A helical protein surface can set oily and charged side chains only a turn apart, so a binder has to bury the first kind without leaving the second short of partners. Such was the problem posed here by a phage tail protein, and the binder was a nanobody.

Target sequence: MSWTQDDVKRLKVAIASGQLSVRHGDRQVTYQSVEAMLTALDRMESELAAAAPARKPATRRYRFTTLRGF

Starting nanobody: EVQLQASGGGLVQAGGSLRLSCAASRSTSSFKTNGWYRQAPGKQRELVASIFRYGSKIYPDSVKGRFAISRDNAENTVYLQMNSLKPEDTAVYYCNTGDGSGESFWGQGTQVTVSS

This is the structural model for those sequences.
Amino acid sequence: MSWTQDDVKRLKVAIASGQLSVRHGDRQVTYQSVEAMLTALDRMESELAAAAPARKPATRRYRFTTLRGF
Amino acid sequence: EVQLQASGGGLVQAGGSLRLSCAASRSTSSFKTNGWYRQAPGKQRELVASIFRYGSKIYPDSVKGRFAISRDNAENTVYLQMNSLKPEDTAVYYCNTGDGSGESFWGQGTQVTVSS
């Protein structure tokens, strides 16, 4: 399975917007549930973390403007 | 079998805060994901927050910036900090955990009511 960072990003956006369908590359994938999407995302992130070049992880959240002054 | 107990709900004024707790009967570090969901009357259950094994977190746009999920593996507890609460956050909140096989384990819900 050769997932990309775009696949992870698209899956996160779909989960955040409540959608069950996600475009991965040139195909449309429809998940049975948000739970299935979370399972897939965990797998994708684990695989990419193990194989990816050293880049700043998205989980750092180091941009302090992401909270928009709430 | 994992048993989950959600607690910490209640009645709060708009703009207020609540912290929900979800205690698990087994270590949460062995699960792939932990999540909070909510269901308002007449609506489908929706994801509110999820935390992954390595600390990555997901929030839907409706709560992003207001809610924070965290996990304490030593206490087998997952928390949901809810700030800047709005009347539309009124729902029964459920916690769950997934083991990567497609199976989910759900606790009883806790009622959160936000008055305007």

All structures and outcomes were computed rather than measured, with each effect resting on a model's assessment of the predicted interface. Residues are numbered sequentially along each chain, not by an antibody scheme. Mutations were always in the binder, and each variant was compared with the template, the best design up to that point. The starting nanobody could not be placed on the target with confidence.

The first variant carried K57T in CDR2, where Lys57 had no assignable contacts. The model predicted essentially unaltered binding. The placement stayed uncertain, and the template was kept.

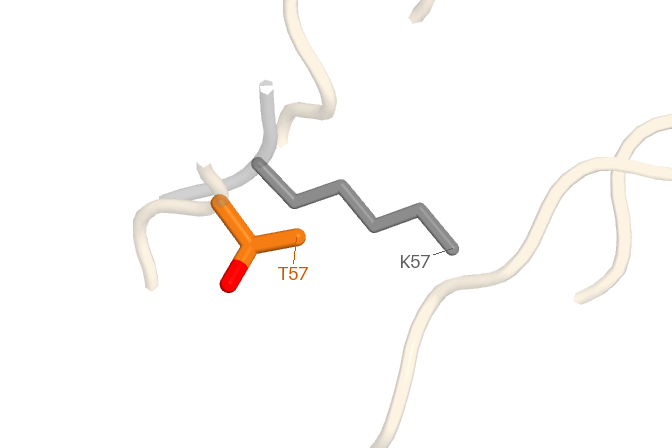
K57T, with no target residue near enough to draw; close-ups show old side chains in gray, new ones in orange and target residues in blue. Each close-up shows one of several predicted models, with close polar atoms joined by dashes; the text goes by what most predictions agree on, which may be fewer bonds.

F52K and S56L changed two more CDR2 residues without known partners. The pair was classed as affinity-reducing in the prediction and was dropped. No reliable complex emerged to explain why.

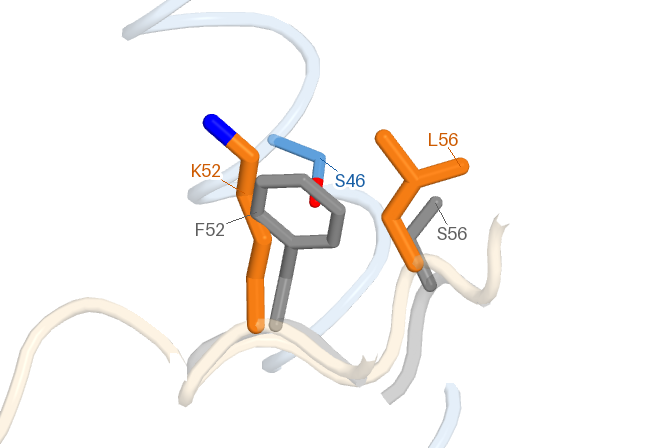
F52K and S56L near target Ser46, with the old binder laid onto the new pose.

G102S added a small polar side chain at a CDR3 position that likewise had no defined contacts. It was expected to leave the nanobody binding about as tightly. The pose remained unresolved, and the template stood.

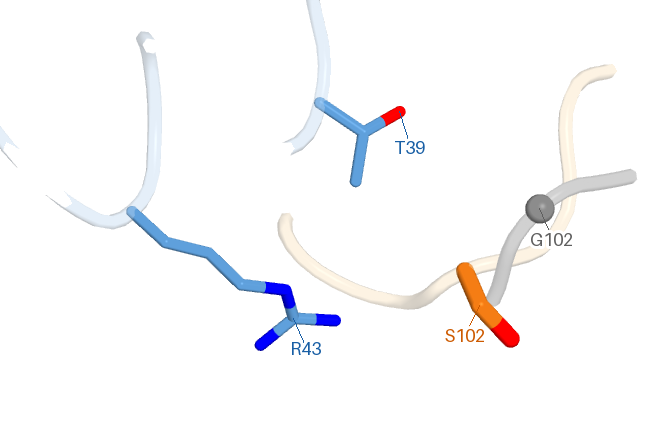
G102S with target Thr39 and Arg43.

T33H in CDR1 was combined with F52R, S56Y and I58F in CDR2, all at positions with no established partners. Modelled binding was impaired. There was still no trustworthy pose, so no single mutation could be blamed, and the set was discarded.

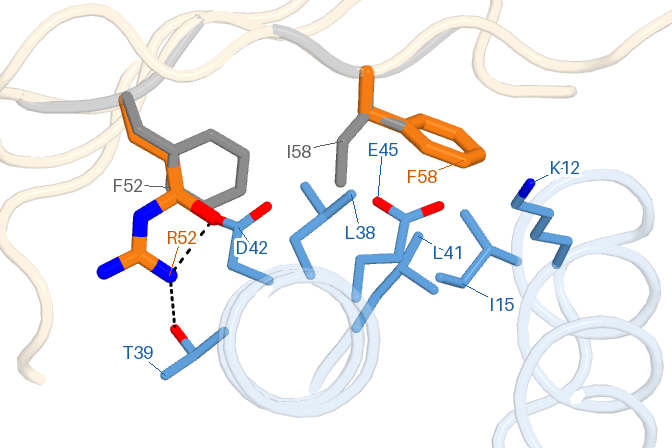
F52R and I58F with target residues including Ile15, Leu38, Leu41 and Asp42, the old binder laid onto the new pose.

N34V in CDR1 and F52M in CDR2 replaced two residues whose contacts were also unknown. The prediction was strongly affinity-enhancing, and this variant became the template. A defined complex appeared, with binder Met52 lying against target Leu38, Leu41 and Asp42, while Val34 made no consistent contact. Flexible, nonpolar methionine plausibly fitted the leucines well, but valine may have helped indirectly, and the two were not tested separately.

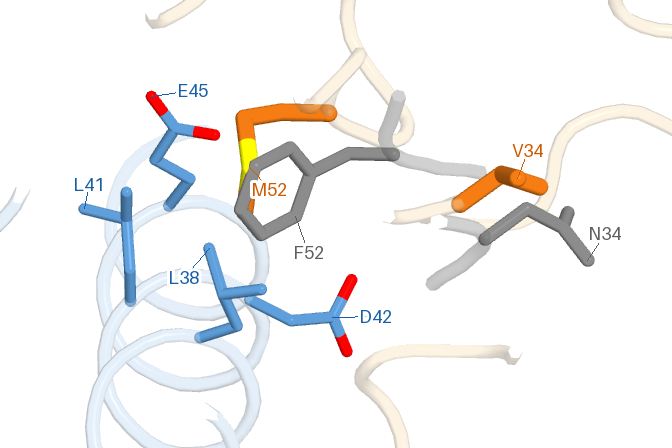
F52M and N34V with target Leu38, Leu41, Asp42 and Glu45.

G98I altered a CDR3 glycine whose backbone hydrogen-bonded to target Thr39. The nanobody was now expected to bind more tightly, and the mutation was carried forward. Ile98 rested against target Glu35 instead. Binder Lys32 gained packing and a salt bridge with Asp42, and binder Thr33 reached Leu38, although binder Tyr54 left Ala49. The added contacts apparently outweighed the lost hydrogen bonds.

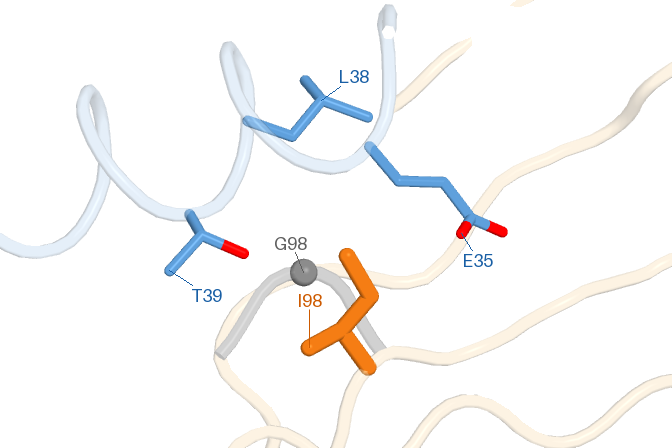
G98I with target Glu35, Leu38 and Thr39.

T33S removed a methyl group from the CDR1 threonine touching target Leu38. Computed binding was about the same, so the template was retained. Serine kept the contact, and binder Ile98 now also met Leu38, suggesting that the methyl was dispensable.

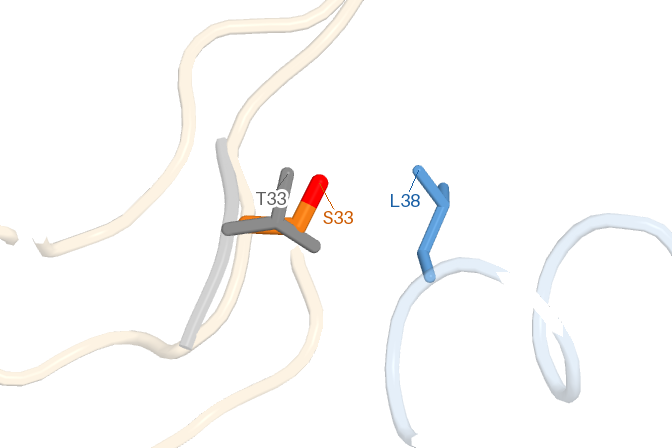
T33S with target Leu38.

Y54F took the hydroxyl from CDR2 Tyr54, which lay against target Glu45 and Ser46 and hydrogen-bonded to the latter. The change was predicted to be affinity-neutral and was not adopted. Phenylalanine preserved both packing contacts, so the hydrogen bond seemed worth little, as is common where water can substitute.

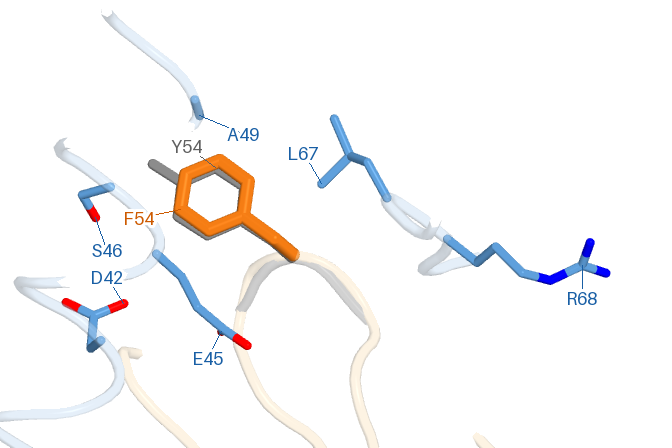
Y54F with target residues including Glu45, Ser46 and Ala49.

R53F replaced the CDR2 arginine that formed a salt bridge with target Asp42. The variant was expected to bind far less tightly and was rejected. The nanobody took a different pose, with Phe53 against target Ser17 and Gly18. An uncharged ring could not pair with aspartate, which probably cost the original arrangement an anchor.

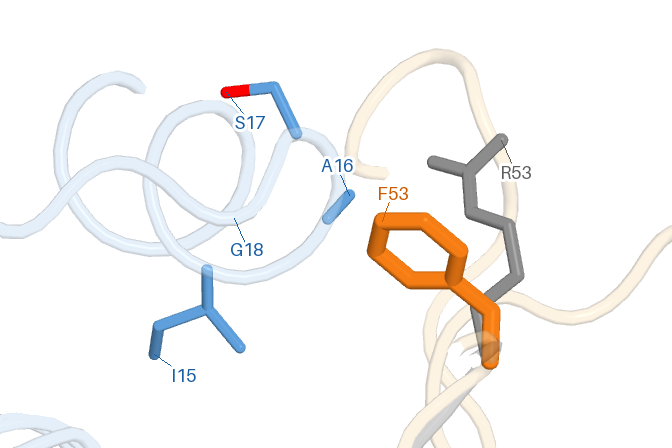
R53F with target Ile15, Ala16, Ser17 and Gly18, the old binder laid onto the new pose.

R53E reversed the charge of that same partner of Asp42. The model indicated severely impaired binding, and arginine stayed. Glu53 sat close to the like-charged Asp42, and binder Lys32 lost its hold on that residue too. New contacts from binder Ser50, Ser56 and Trp106 to target Leu38, Lys12 and Glu35, respectively, evidently could not offset the repulsion and lost salt bridges.

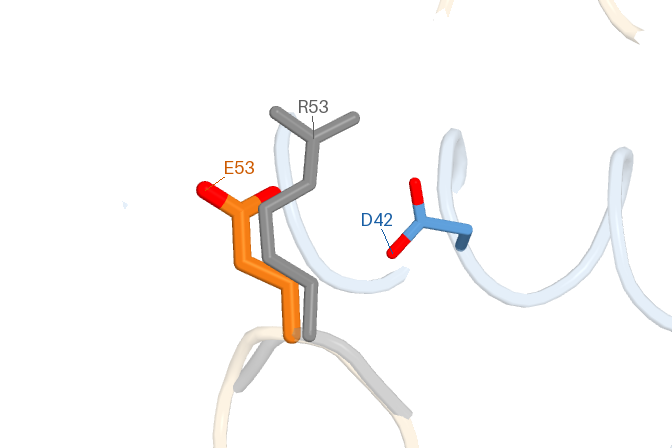
R53E with target Asp42.

M52K put a charge on the side chain nestled against target Leu38, Leu41 and Asp42. It was classed as strongly affinity-reducing in the prediction and set aside. The model could no longer settle on a pose. Although lysine resembles methionine in length and might have paired with Asp42, burying its charge beside two leucines was probably too costly.

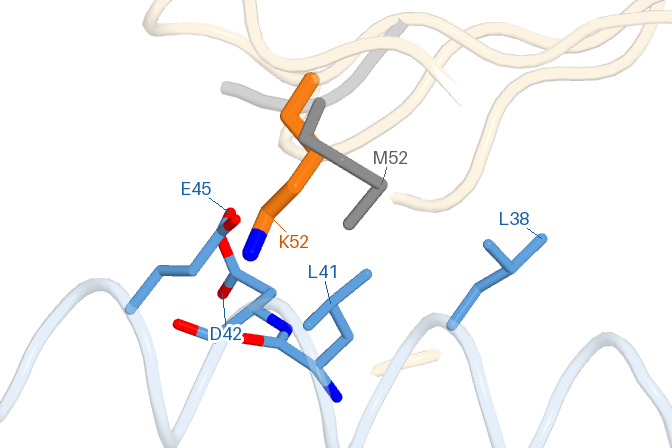
M52K with target Leu38, Leu41, Asp42 and Glu45, the variant laid onto the template's pose.

I58F enlarged a CDR2 residue that touched target Lys12, Ile15, Ala16 and Leu41. Much weaker binding was expected, and the template was unchanged. Phe58 kept these contacts except for Ala16, while binder Ser56 gained a hydrogen bond to Lys12. So small a shift hardly explained the size of the effect, though a flat ring may have fitted less well than branched isoleucine.

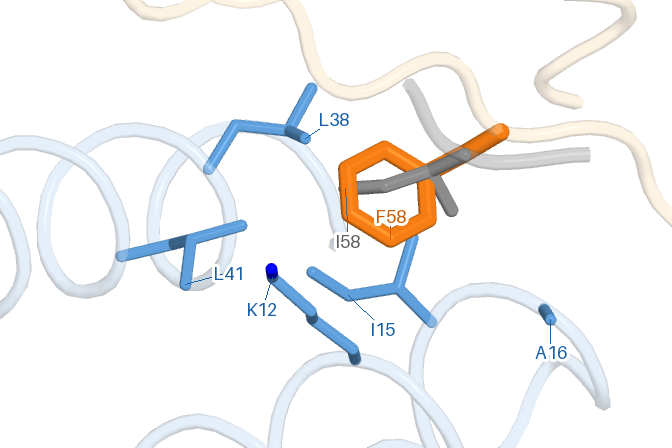
I58F with target Lys12, Ile15, Ala16, Leu38 and Leu41.

Y54L exchanged the ring lying on target Glu45 and Ser46, along with its hydrogen bond, for a smaller aliphatic group. Modelled binding improved, making this the new template. Leu54 touched only Glu45, but binder Met52 now reached Glu45 as well, and binder Arg53 hydrogen-bonded to Ser46. Since removing the hydroxyl alone had changed little, losing the ring may have let these neighbors settle closer.

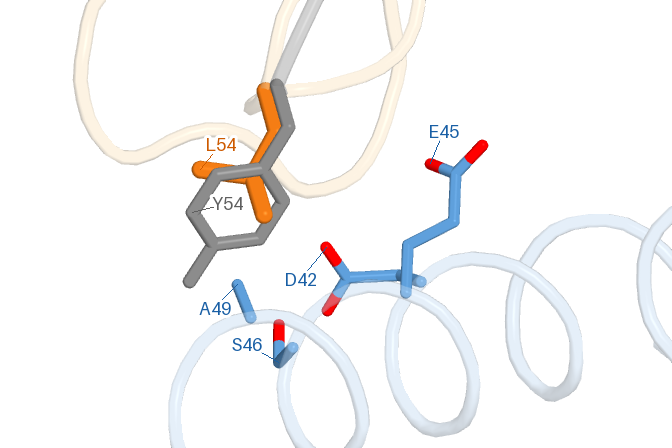
Y54L with target Asp42, Glu45, Ser46 and Ala49.

F31M, T33S, S50I and G102S spanned all three CDRs. Phe31 and Gly102 had no persistent target contacts, whereas Thr33 rested on target Leu38 and Ser50 only grazed it. The combination was predicted to be affinity-enhancing and became the template. Ile50 and Ser33 lay against Leu38, Ser102 brushed Thr39, and Met31 found no steady partner. Binder Ile98 also gained Leu38, and framework Leu47 met target Ile15. In exchange, binder Lys32 lost its salt bridge, Tyr37 left target Val34, and Ile58 left target Leu41. Better nonpolar cover of Leu38 by Ile50 was a plausible cause, particularly as T33S and G102S had each been neutral in earlier backgrounds, but S50I was never isolated.

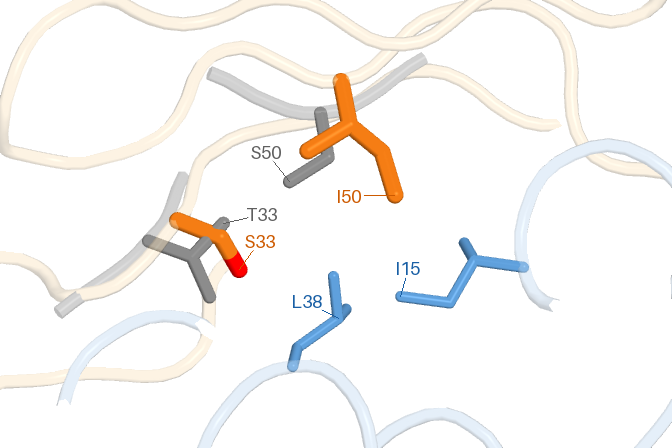
T33S and S50I with target Ile15 and Leu38.

R53G, L54G, S56L and S102A came next. In the template, Arg53 engaged target Asp42 and Ser46, Leu54 touched Glu45, Ser56 hydrogen-bonded to Lys12 and Glu45, and Ser102 skimmed Thr39. The variant was expected to bind far less tightly and was abandoned. No dependable pose remained. The mutations stripped CDR2 of several polar contacts, and the glycines may have loosened the loop, but their separate costs were unknown.

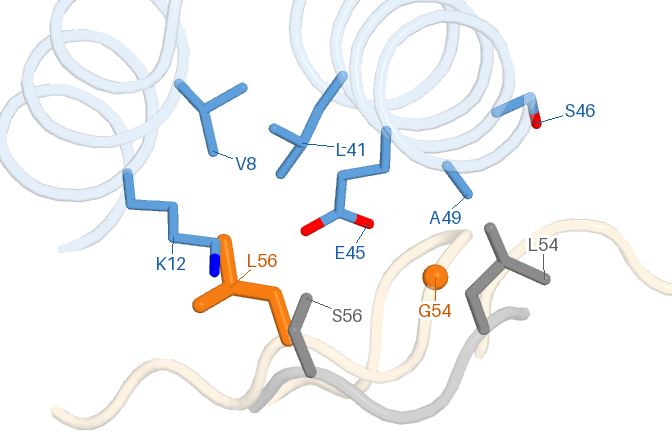
L54G and S56L with target residues including Lys12, Glu45 and Ser46, the variant laid onto the template's pose.

R53I and S102V placed branched nonpolar groups where arginine had held target Asp42 and Ser46 and serine had lightly touched Thr39. Computed binding was greatly impaired, and neither was kept. The placement again became uncertain. Loss of arginine was the likelier cause, given the single mutations at that position, although valine could have contributed.

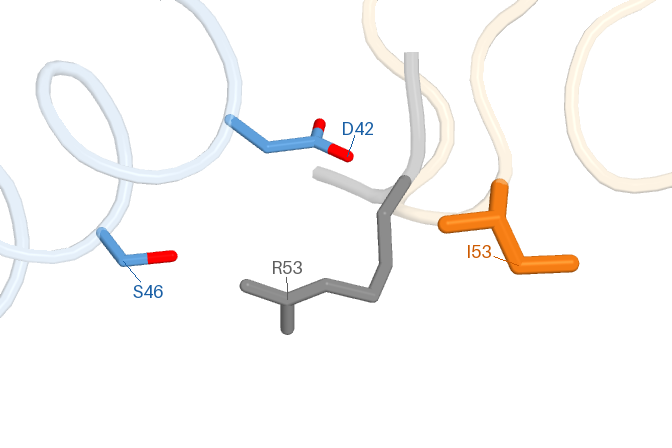
R53I with target Asp42 and Ser46.

S33Y and S102R enlarged the serines that contacted target Leu38 and, marginally, Thr39. The pair was predicted to be affinity-reducing, and the template remained. Tyr33 still touched Leu38, but binder Ile98 no longer did, and Arg102 had no stable partner. Tyrosine may have crowded out the isoleucine, though the two mutations could not be separated.

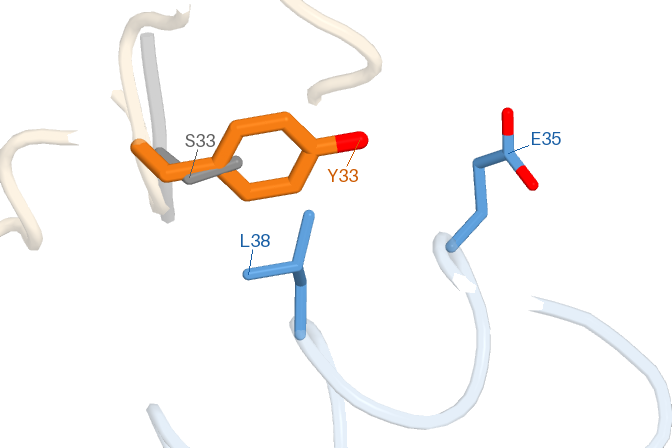
S33Y with target Glu35 and Leu38.

The best design overall carried F31M, T33S, N34V, S50I, F52M, Y54L, G98I and G102S. It had a confidently modelled interface and was predicted to bind far better than the starting nanobody.

Final nanobody: EVQLQASGGGLVQAGGSLRLSCAASRSTSSMKSVGWYRQAPGKQRELVAIIMRLGSKIYPDSVKGRFAISRDNAENTVYLQMNSLKPEDTAVYYCNTIDGSSESFWGQGTQVTVSS

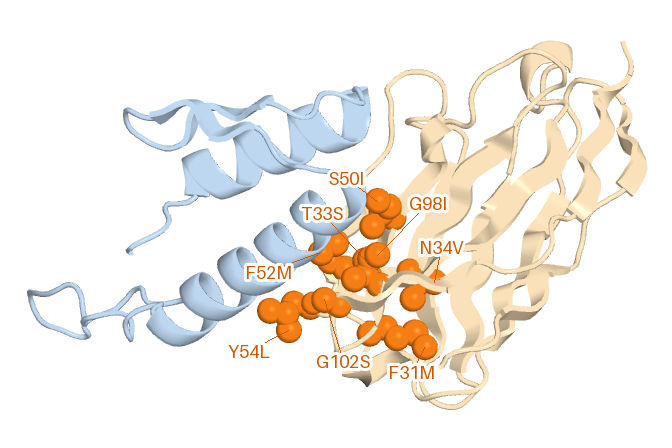
The final complex, with the target pale blue, the binder pale orange and side chains that differ from the start as orange spheres.

On this target, the predictions favored nonpolar packing bordered by matched polar groups, supplied mostly by CDR2. Binder Met52 covered target Leu38 and Leu41, with Ile50, Ile98 and a small residue at 33 also gathered around Leu38. Binder Ile58 fitted against target Lys12, Ile15 and Ala16, supported at Ile15 by Leu47. At the polar border, binder Arg53 paired with target Asp42 and Ser46, Ser56 hydrogen-bonded to Lys12 and Glu45, and leucine was preferred to a ring at binder position 54. The predictions argued against a charge at 52, any of the tested replacements for Arg53 and phenylalanine at 58, and less certainly against bulky residues introduced together at 33 and 102.